Edits to a helical minibinder against a Bacteroidota mobilization protein

The starting design is a 91-residue minibinder that lays two helices along a helical face of the target, a mobilization protein from Bacteroidota. Every structure and binding outcome here is computed; none has been measured.

Target sequence: MSDTANPILPPLSRAEGKILRSRILSEWISVMEESEYLNNYMKRITFRLTGPEWKTLVKLLEKSRHRSLSALLRAMLFKGKVTVVSHDDSLDTVMEKLSAIHTELHRIGVNINQVTNRFNAEKHPEKRLLQALEVQELYRKTGEKVEELIKIITNISYRWLPE

Starting design: MEWRERVEAAPEFLKEIKDGDFDKIEYLIDQLIDNDDDDEDPGTILDALQAAFPLVIAEVEALIEFLEDMWRRRKRRRDDDDDDEERRRRD

Here is the predicted structure of the unmutated complex.
């Protein structure tokens, strides 16, 4: 049983969380640069906080199990999700996803054809039912791929096509 | 512009096909389980589903073909940028 999946921080408002994460992310580069310099050109990040932001962060540290602000911030950045300005998937990645979906849908179509032919030739009621259940499973898998496809299309329509 | 409208309409089209197919399969399964003498022959239901499945594939193929063309144009520009970056790193 691991505590790593639990939230480390008390709930922030959605707006407060976005603002804090955006500022931390924008200053991420400084931490990475300095750390690499010290141990093999390791990176260091530095940034400033407003008074209220500092107080909020200190309160979060007090409620957390982390021993330092650095540990808390690393946990926020690497164990939780960071909200960033949305990045389009590269066209290469999108094409790979679409090709995989197409291949799987084509394979499902072949299987549907095969089972349908068996069903139409089958006289035994129990076997016909089993074959219909097999087709139902093939359509369930189709539904999964269609949902993946819809997500890709929706992402493309908002980010890639309108310039 | 026409292609953008098709891409925006495709999710609804695909969802309608998916939901219709699920409803037909569920009906078929219930009919076979109840051993019911309903109006529609189970074989006819499966034949209709089999005939409709290529429409989903055709929509995917049309989208892939469109994006493949755009990908080739964008990839040529990206490859030029990547080649410049690699030359700077090597130089």

Binder helix 1 runs from the target's L161 past I153 and Y139 to L129. Helix 2 comes back alongside it, crossing the target's F119, L105, H102, M95 and W160. The contact is mostly hydrophobic, with polar links such as a salt bridge from binder K18 to target E147. Below, residues numbered 91 or higher are the target's, and lower ones are the binder's unless stated otherwise. Each variant is made from the working design and replaces it only if predicted to bind better.

Variant 1. Carrying L32K, D47T, E61G and E68L, the binder is predicted to bind about as well as the working design. K32 gives up the leucine's contact with F119 and L129, and G61 loses the hydrogen bond to H102, while T47 keeps the one to N120. In a shifted pose, L68 reaches L98 as well as M95, and this added hydrophobic contact may offset the losses.

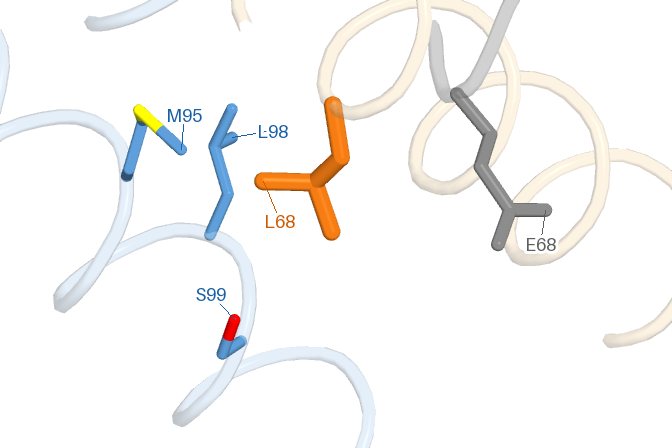
E68L beside target M95, L98 and S99, with the old side chain gray, the new one orange and target residues blue. In every panel, a dashed line is a polar contact in that particular model; the description keeps to bonds found in a majority of the models.

Variant 2. Predicted consequence of R4K and M70L: preserved binding. Position 4 only grazes L161 and P162 with either basic side chain. L70 lets go of L161 but stays against W160, so leucine seems an adequate substitute for methionine.

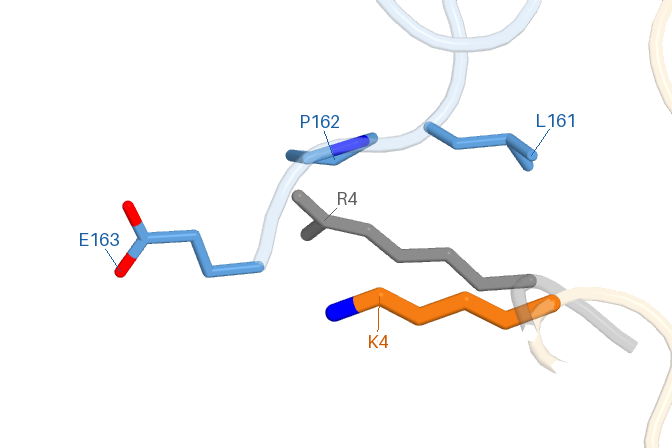
R4K with target L161, P162 and E163.

Variant 3. The model says P42A and R74E leave the interface about as strong as before. The pose moves, but A42 still meets F119 and E74 still lies on W160. That a charge reversal is tolerated suggests the tryptophan mainly uses the side chain's hydrocarbon stem.

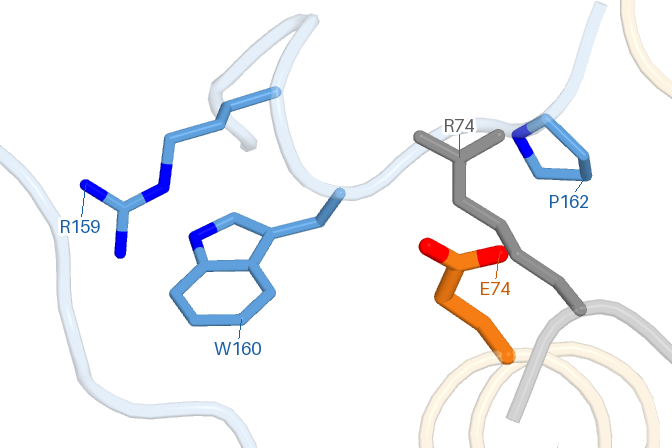
R74E with target R159, W160 and P162.

Variant 4. With F53S and W71V, the binder is expected to bind much like the working design. F53 had nestled among L105, I108, G109, I112, Y139 and T142; serine offers only a hydrogen bond to Y139. V71 keeps L91 and M95 but loses the hydrogen bond to D92. The binder resettles, bringing I64 onto I101 and L149, which may compensate for the missing rings.

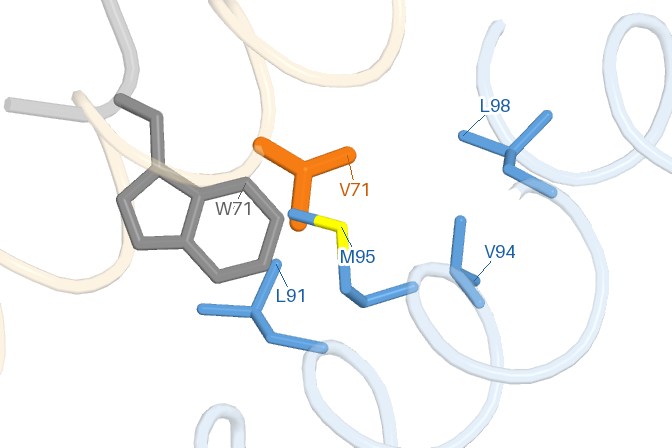
W71V with target L91, V94, M95 and L98.

Variant 5. Predicted consequence of L14V, G43D, L63R and E68N: weakened binding. D43 gains a salt bridge to R128, but the shorter V14 no longer holds L149, R63 keeps I153 without L98, and N68 all but leaves M95. The pose shifts. Lost hydrophobic packing probably outweighs the new ion pair, though no single edit can be blamed.

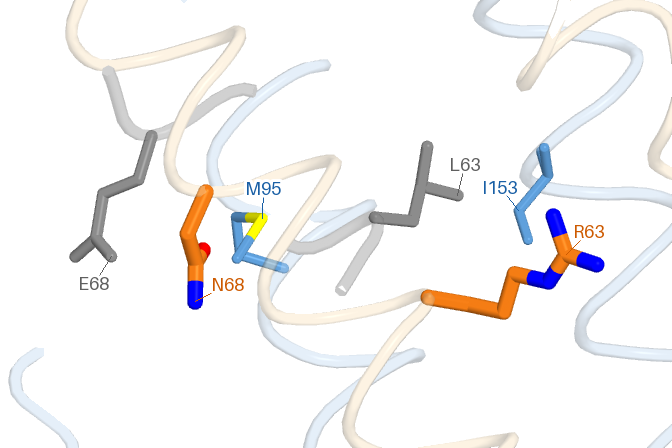
L63R and E68N with target M95 and I153.

Variant 6. The model says L28I, P42M, I57S and V60Y greatly weaken the interface. No reliable pose emerges, so there are no new contacts to read. The original residues touched A132, F119, L105, and H102 with L149, respectively. Serine may leave L105 uncovered, or tyrosine may crowd the space valine filled, but both are guesses.

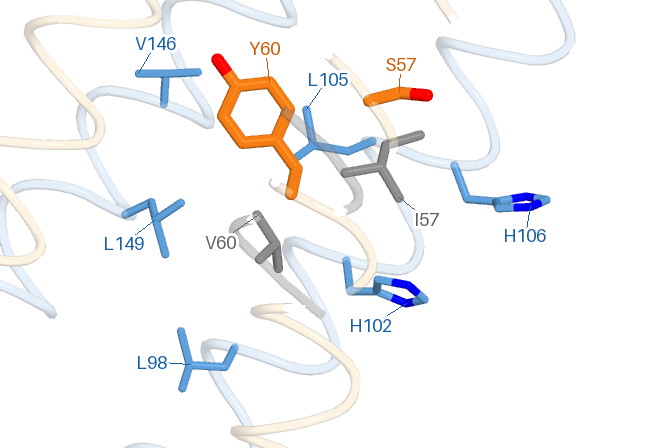
V60Y and I57S with target L98, H102, L105, H106, V146 and L149.

Variant 7. Carrying L32M alone, the binder is predicted to bind like the working design. The flexible methionine keeps F119 and L129 and extends to R128 and A132, while nearby L28 comes off A132. Wider reach here brings no evident gain.

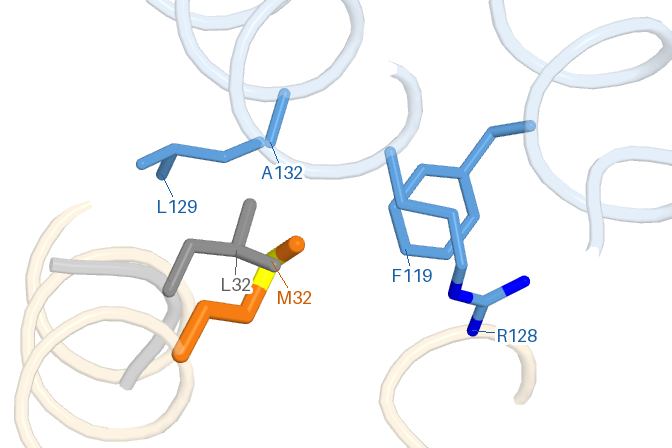
L32M with target F119, R128, L129 and A132.

Variant 8. Computed consequence of P42V: weaker binding. Valine touches F119 just as proline did, so the local contact does not explain it. The pose shifts, taking P11 and K15 off I150 and D21 off Y139, but similar losses occur in variants that hold their ground.

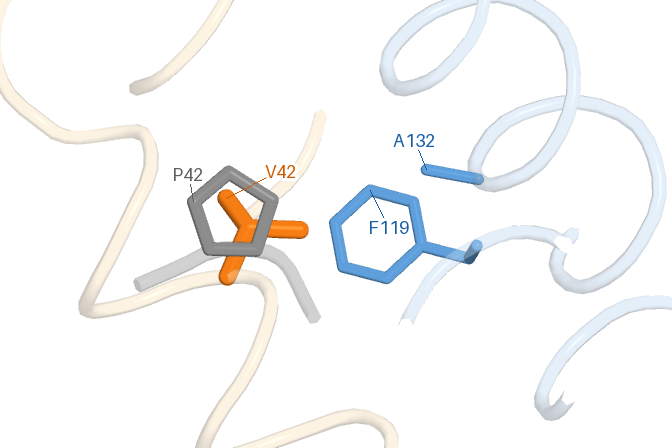
P42V with target F119 and A132.

Variant 9. The model says V7G, I29M, W71N and R74I weaken the interface. G7 exchanges packing on L161 for a backbone hydrogen bond to S157, M29 trades L133 for Q136, and I74 stays on W160. N71 retains L91 but loses D92 and M95. In this shifted pose, thinner hydrophobic cover at 7 and 71 is a plausible cost.

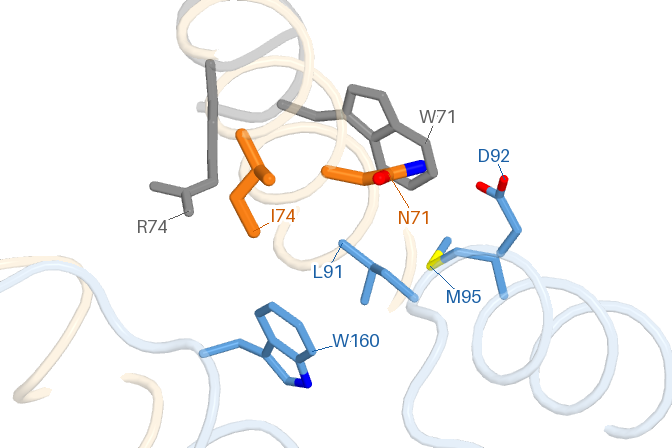
W71N and R74I with target L91, D92, M95 and W160.

Variant 10. With P11D and L63A, predicted binding is worse than the working design's. D11 sets a carboxylate against hydrophobic I153 and drops I150, while A63 is too short to hold L98 or I153, and the pose moves. Both edits plausibly erode packing around I153, and their effects cannot be separated.

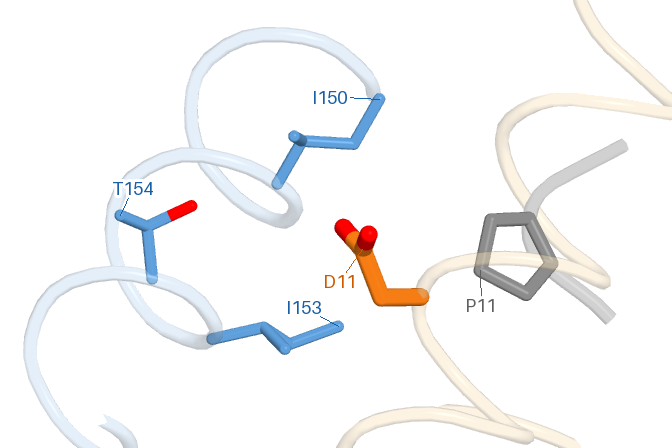
P11D with target I150, I153 and T154.

Variant 11. Predicted consequence of L67M and M70W: essentially unchanged binding. M67 keeps I156 and swaps W160 for L91 and M95. W70 keeps W160 and swaps L161 for L91. This hydrophobic patch appears to accept different large nonpolar side chains without preferring them.

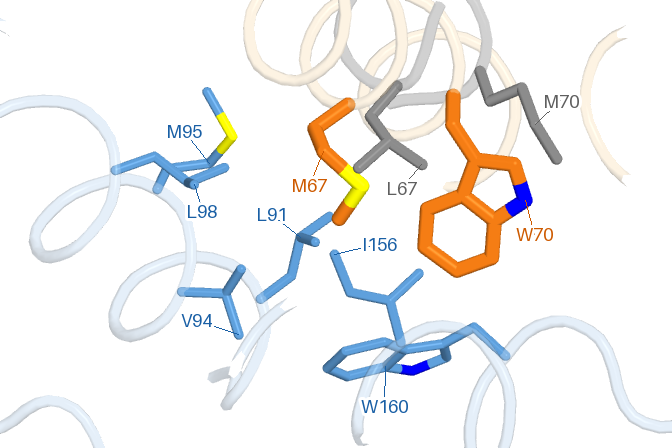
L67M and M70W with target L91, V94, M95, L98, I156 and W160.

Variant 12. The model says F22K strengthens the interface, and this becomes the working design. The phenylalanine lay against Y139 and R140, whereas the lysine makes no lasting target contact. K18 adds packing on E147, but it also does so in variants that fail to improve. The contacts leave the gain unexplained; perhaps this position simply suits a solvent-facing residue.

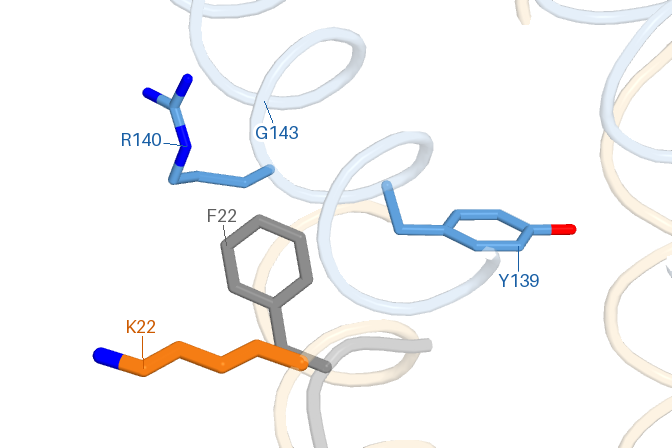
F22K with target Y139, R140 and G143.

Variant 13. Carrying I25E, L49A, E61V and M70P, the binder is predicted to bind far worse, and cannot be placed with confidence. I25 and L49 both packed on Y139, E61 hydrogen-bonded to H102, and M70 lay on W160. Stripping nonpolar cover from Y139 could be costly, as could a proline within helix 2, which disrupts backbone hydrogen bonding.

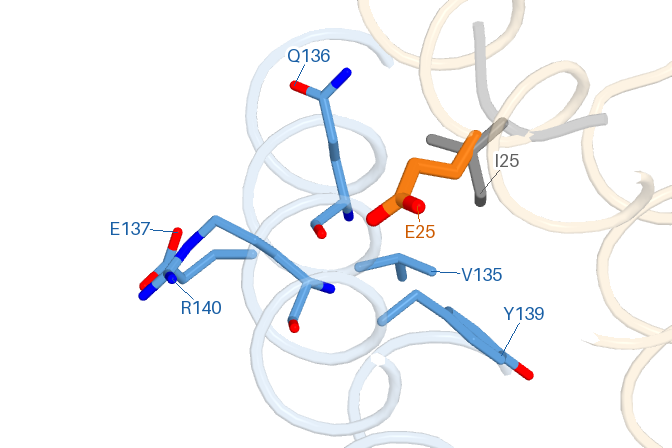
I25E with target V135, Q136, E137, Y139 and R140.

Variant 14. Predicted consequence of I29F, P42I, G43L and L63F: greatly weakened binding. I42 and L43 both meet F119, and I42 adds A132, but F29 loses the isoleucine's hold on A132 and L133. F63 keeps I153 while losing L98 and I156. The added bulk may force the observed change in modelled pose, in which D21 leaves Y139 and I25 leaves Q136.

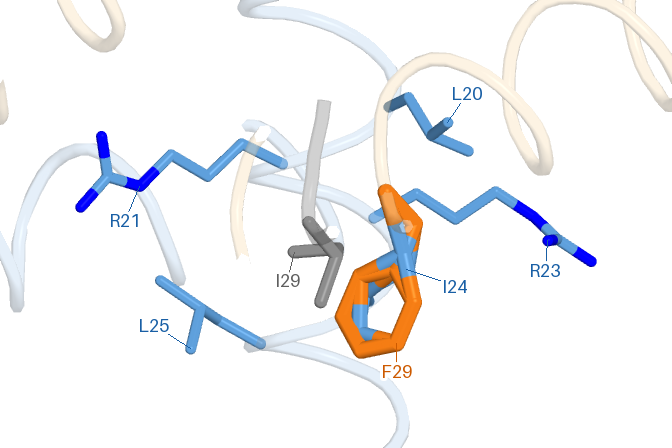
I29F with the target's L20, R21, R23, I24 and L25.

Variant 15. The model says L32V, P42V, Q50N and L63W strengthen the interface, and all four are carried forward. V32 keeps F119 and L129 and adds R128, and V42 stays on F119. N50 hydrogen-bonds to Y139, where glutamine bonded to N113. W63 gives up L98 but covers I153 and I156, nonpolar partners suited to its broad ring. P42V was unfavorable alone in the starting design, so either its effect depends on context or the other edits outweigh it.

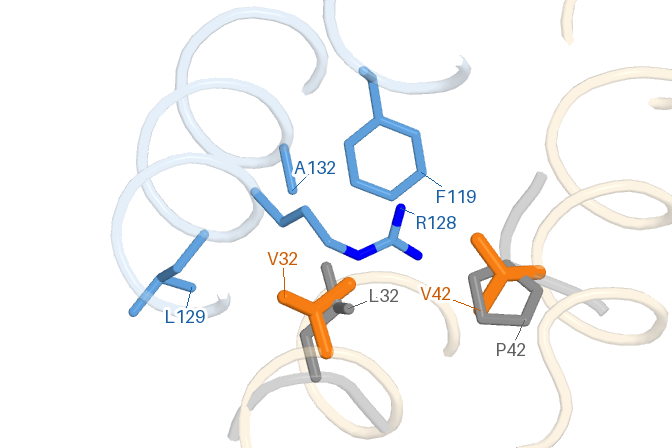
L32V and P42V with target F119, R128, L129 and A132.

Variant 16. With K18Y and E61M, the binder is expected to bind far worse than the working design. Y18 keeps only G143, losing V146 and the salt bridge to E147. M61 still touches H102 but loses the hydrogen bond, and the pose shifts. Removing both polar links is a likely cause, although variant 1 lost both without penalty, so the new side chains may also fit poorly.

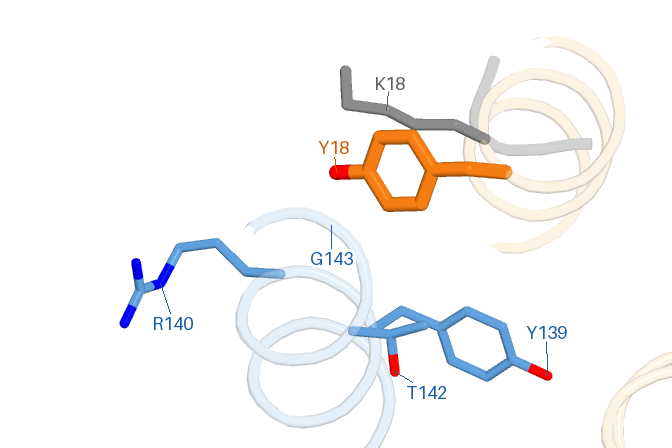
K18Y with target Y139, R140, T142 and G143.

Variant 17. Predicted consequence of L46Y and P54N: stronger binding, and both edits join the working design. Y46 keeps the leucine's contact with F119 and extends to T116. Position 54 has no stable target contact before or after, but removing a proline may steady helix 2. Either edit could be responsible.

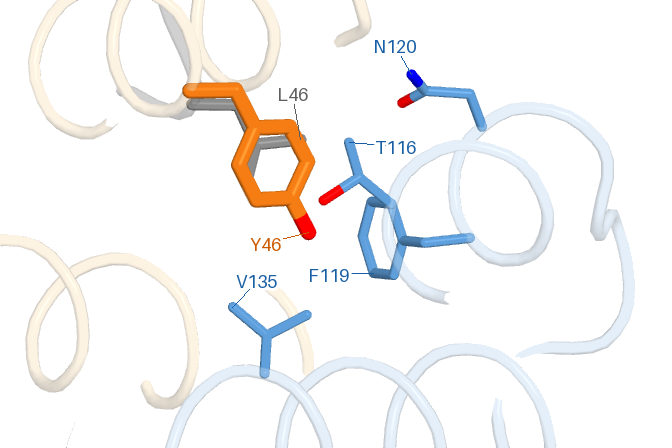
L46Y with target T116, F119, N120 and V135.

The best design overall is variant 17, which carries F22K, L32V, P42V, L46Y, Q50N, P54N and L63W. Its interface is modelled with confidence, and it is predicted to bind far better than the start.

Final design: MEWRERVEAAPEFLKEIKDGDKDKIEYLIDQVIDNDDDDEDVGTIYDALNAAFNLVIAEVEAWIEFLEDMWRRRKRRRDDDDDDEERRRRD

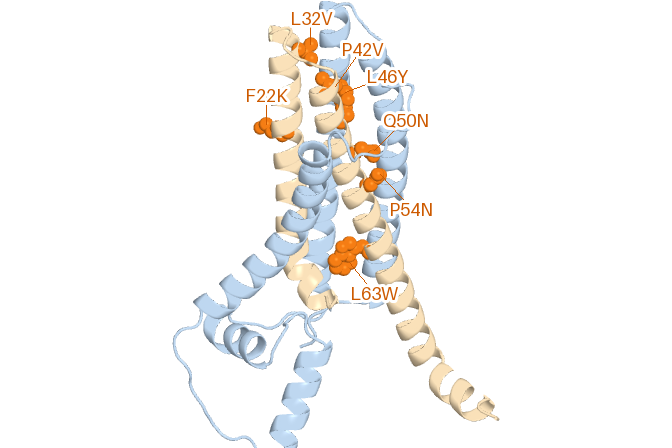
The final complex, with the target pale blue, the binder pale orange and side chains that differ from the start as orange spheres.

For this target, the predictions favor hydrophobic cover along both binder helices. At one end, V32, V42 and Y46 gather around the target's F119. In the middle, aliphatic I25 and L49 meet Y139, I29 meets A132 and L133, and L14, I57, V60 and I64 cover the stretch formed by L98, H102, L105 and L149. At the other end, P11 and W63 cover I153, while nonpolar residues at 67, 70 and 71 meet L91, M95, I156 and W160. K18 opposite E147 and E61 beside H102 are worth keeping, and lysine is preferred to phenylalanine at 22. Positions 4, 32 and 74 appear permissive, and even the well-packed F53 could be replaced in one combination.

The predictions disfavor small or charged residues at 63, added bulk at 29 or 60, polar replacements at 11, 25 or 57, proline within helix 2, and replacing K18 and E61 together with uncharged bulk. Those cautions come from combined edits, so they are clues rather than rules for single positions.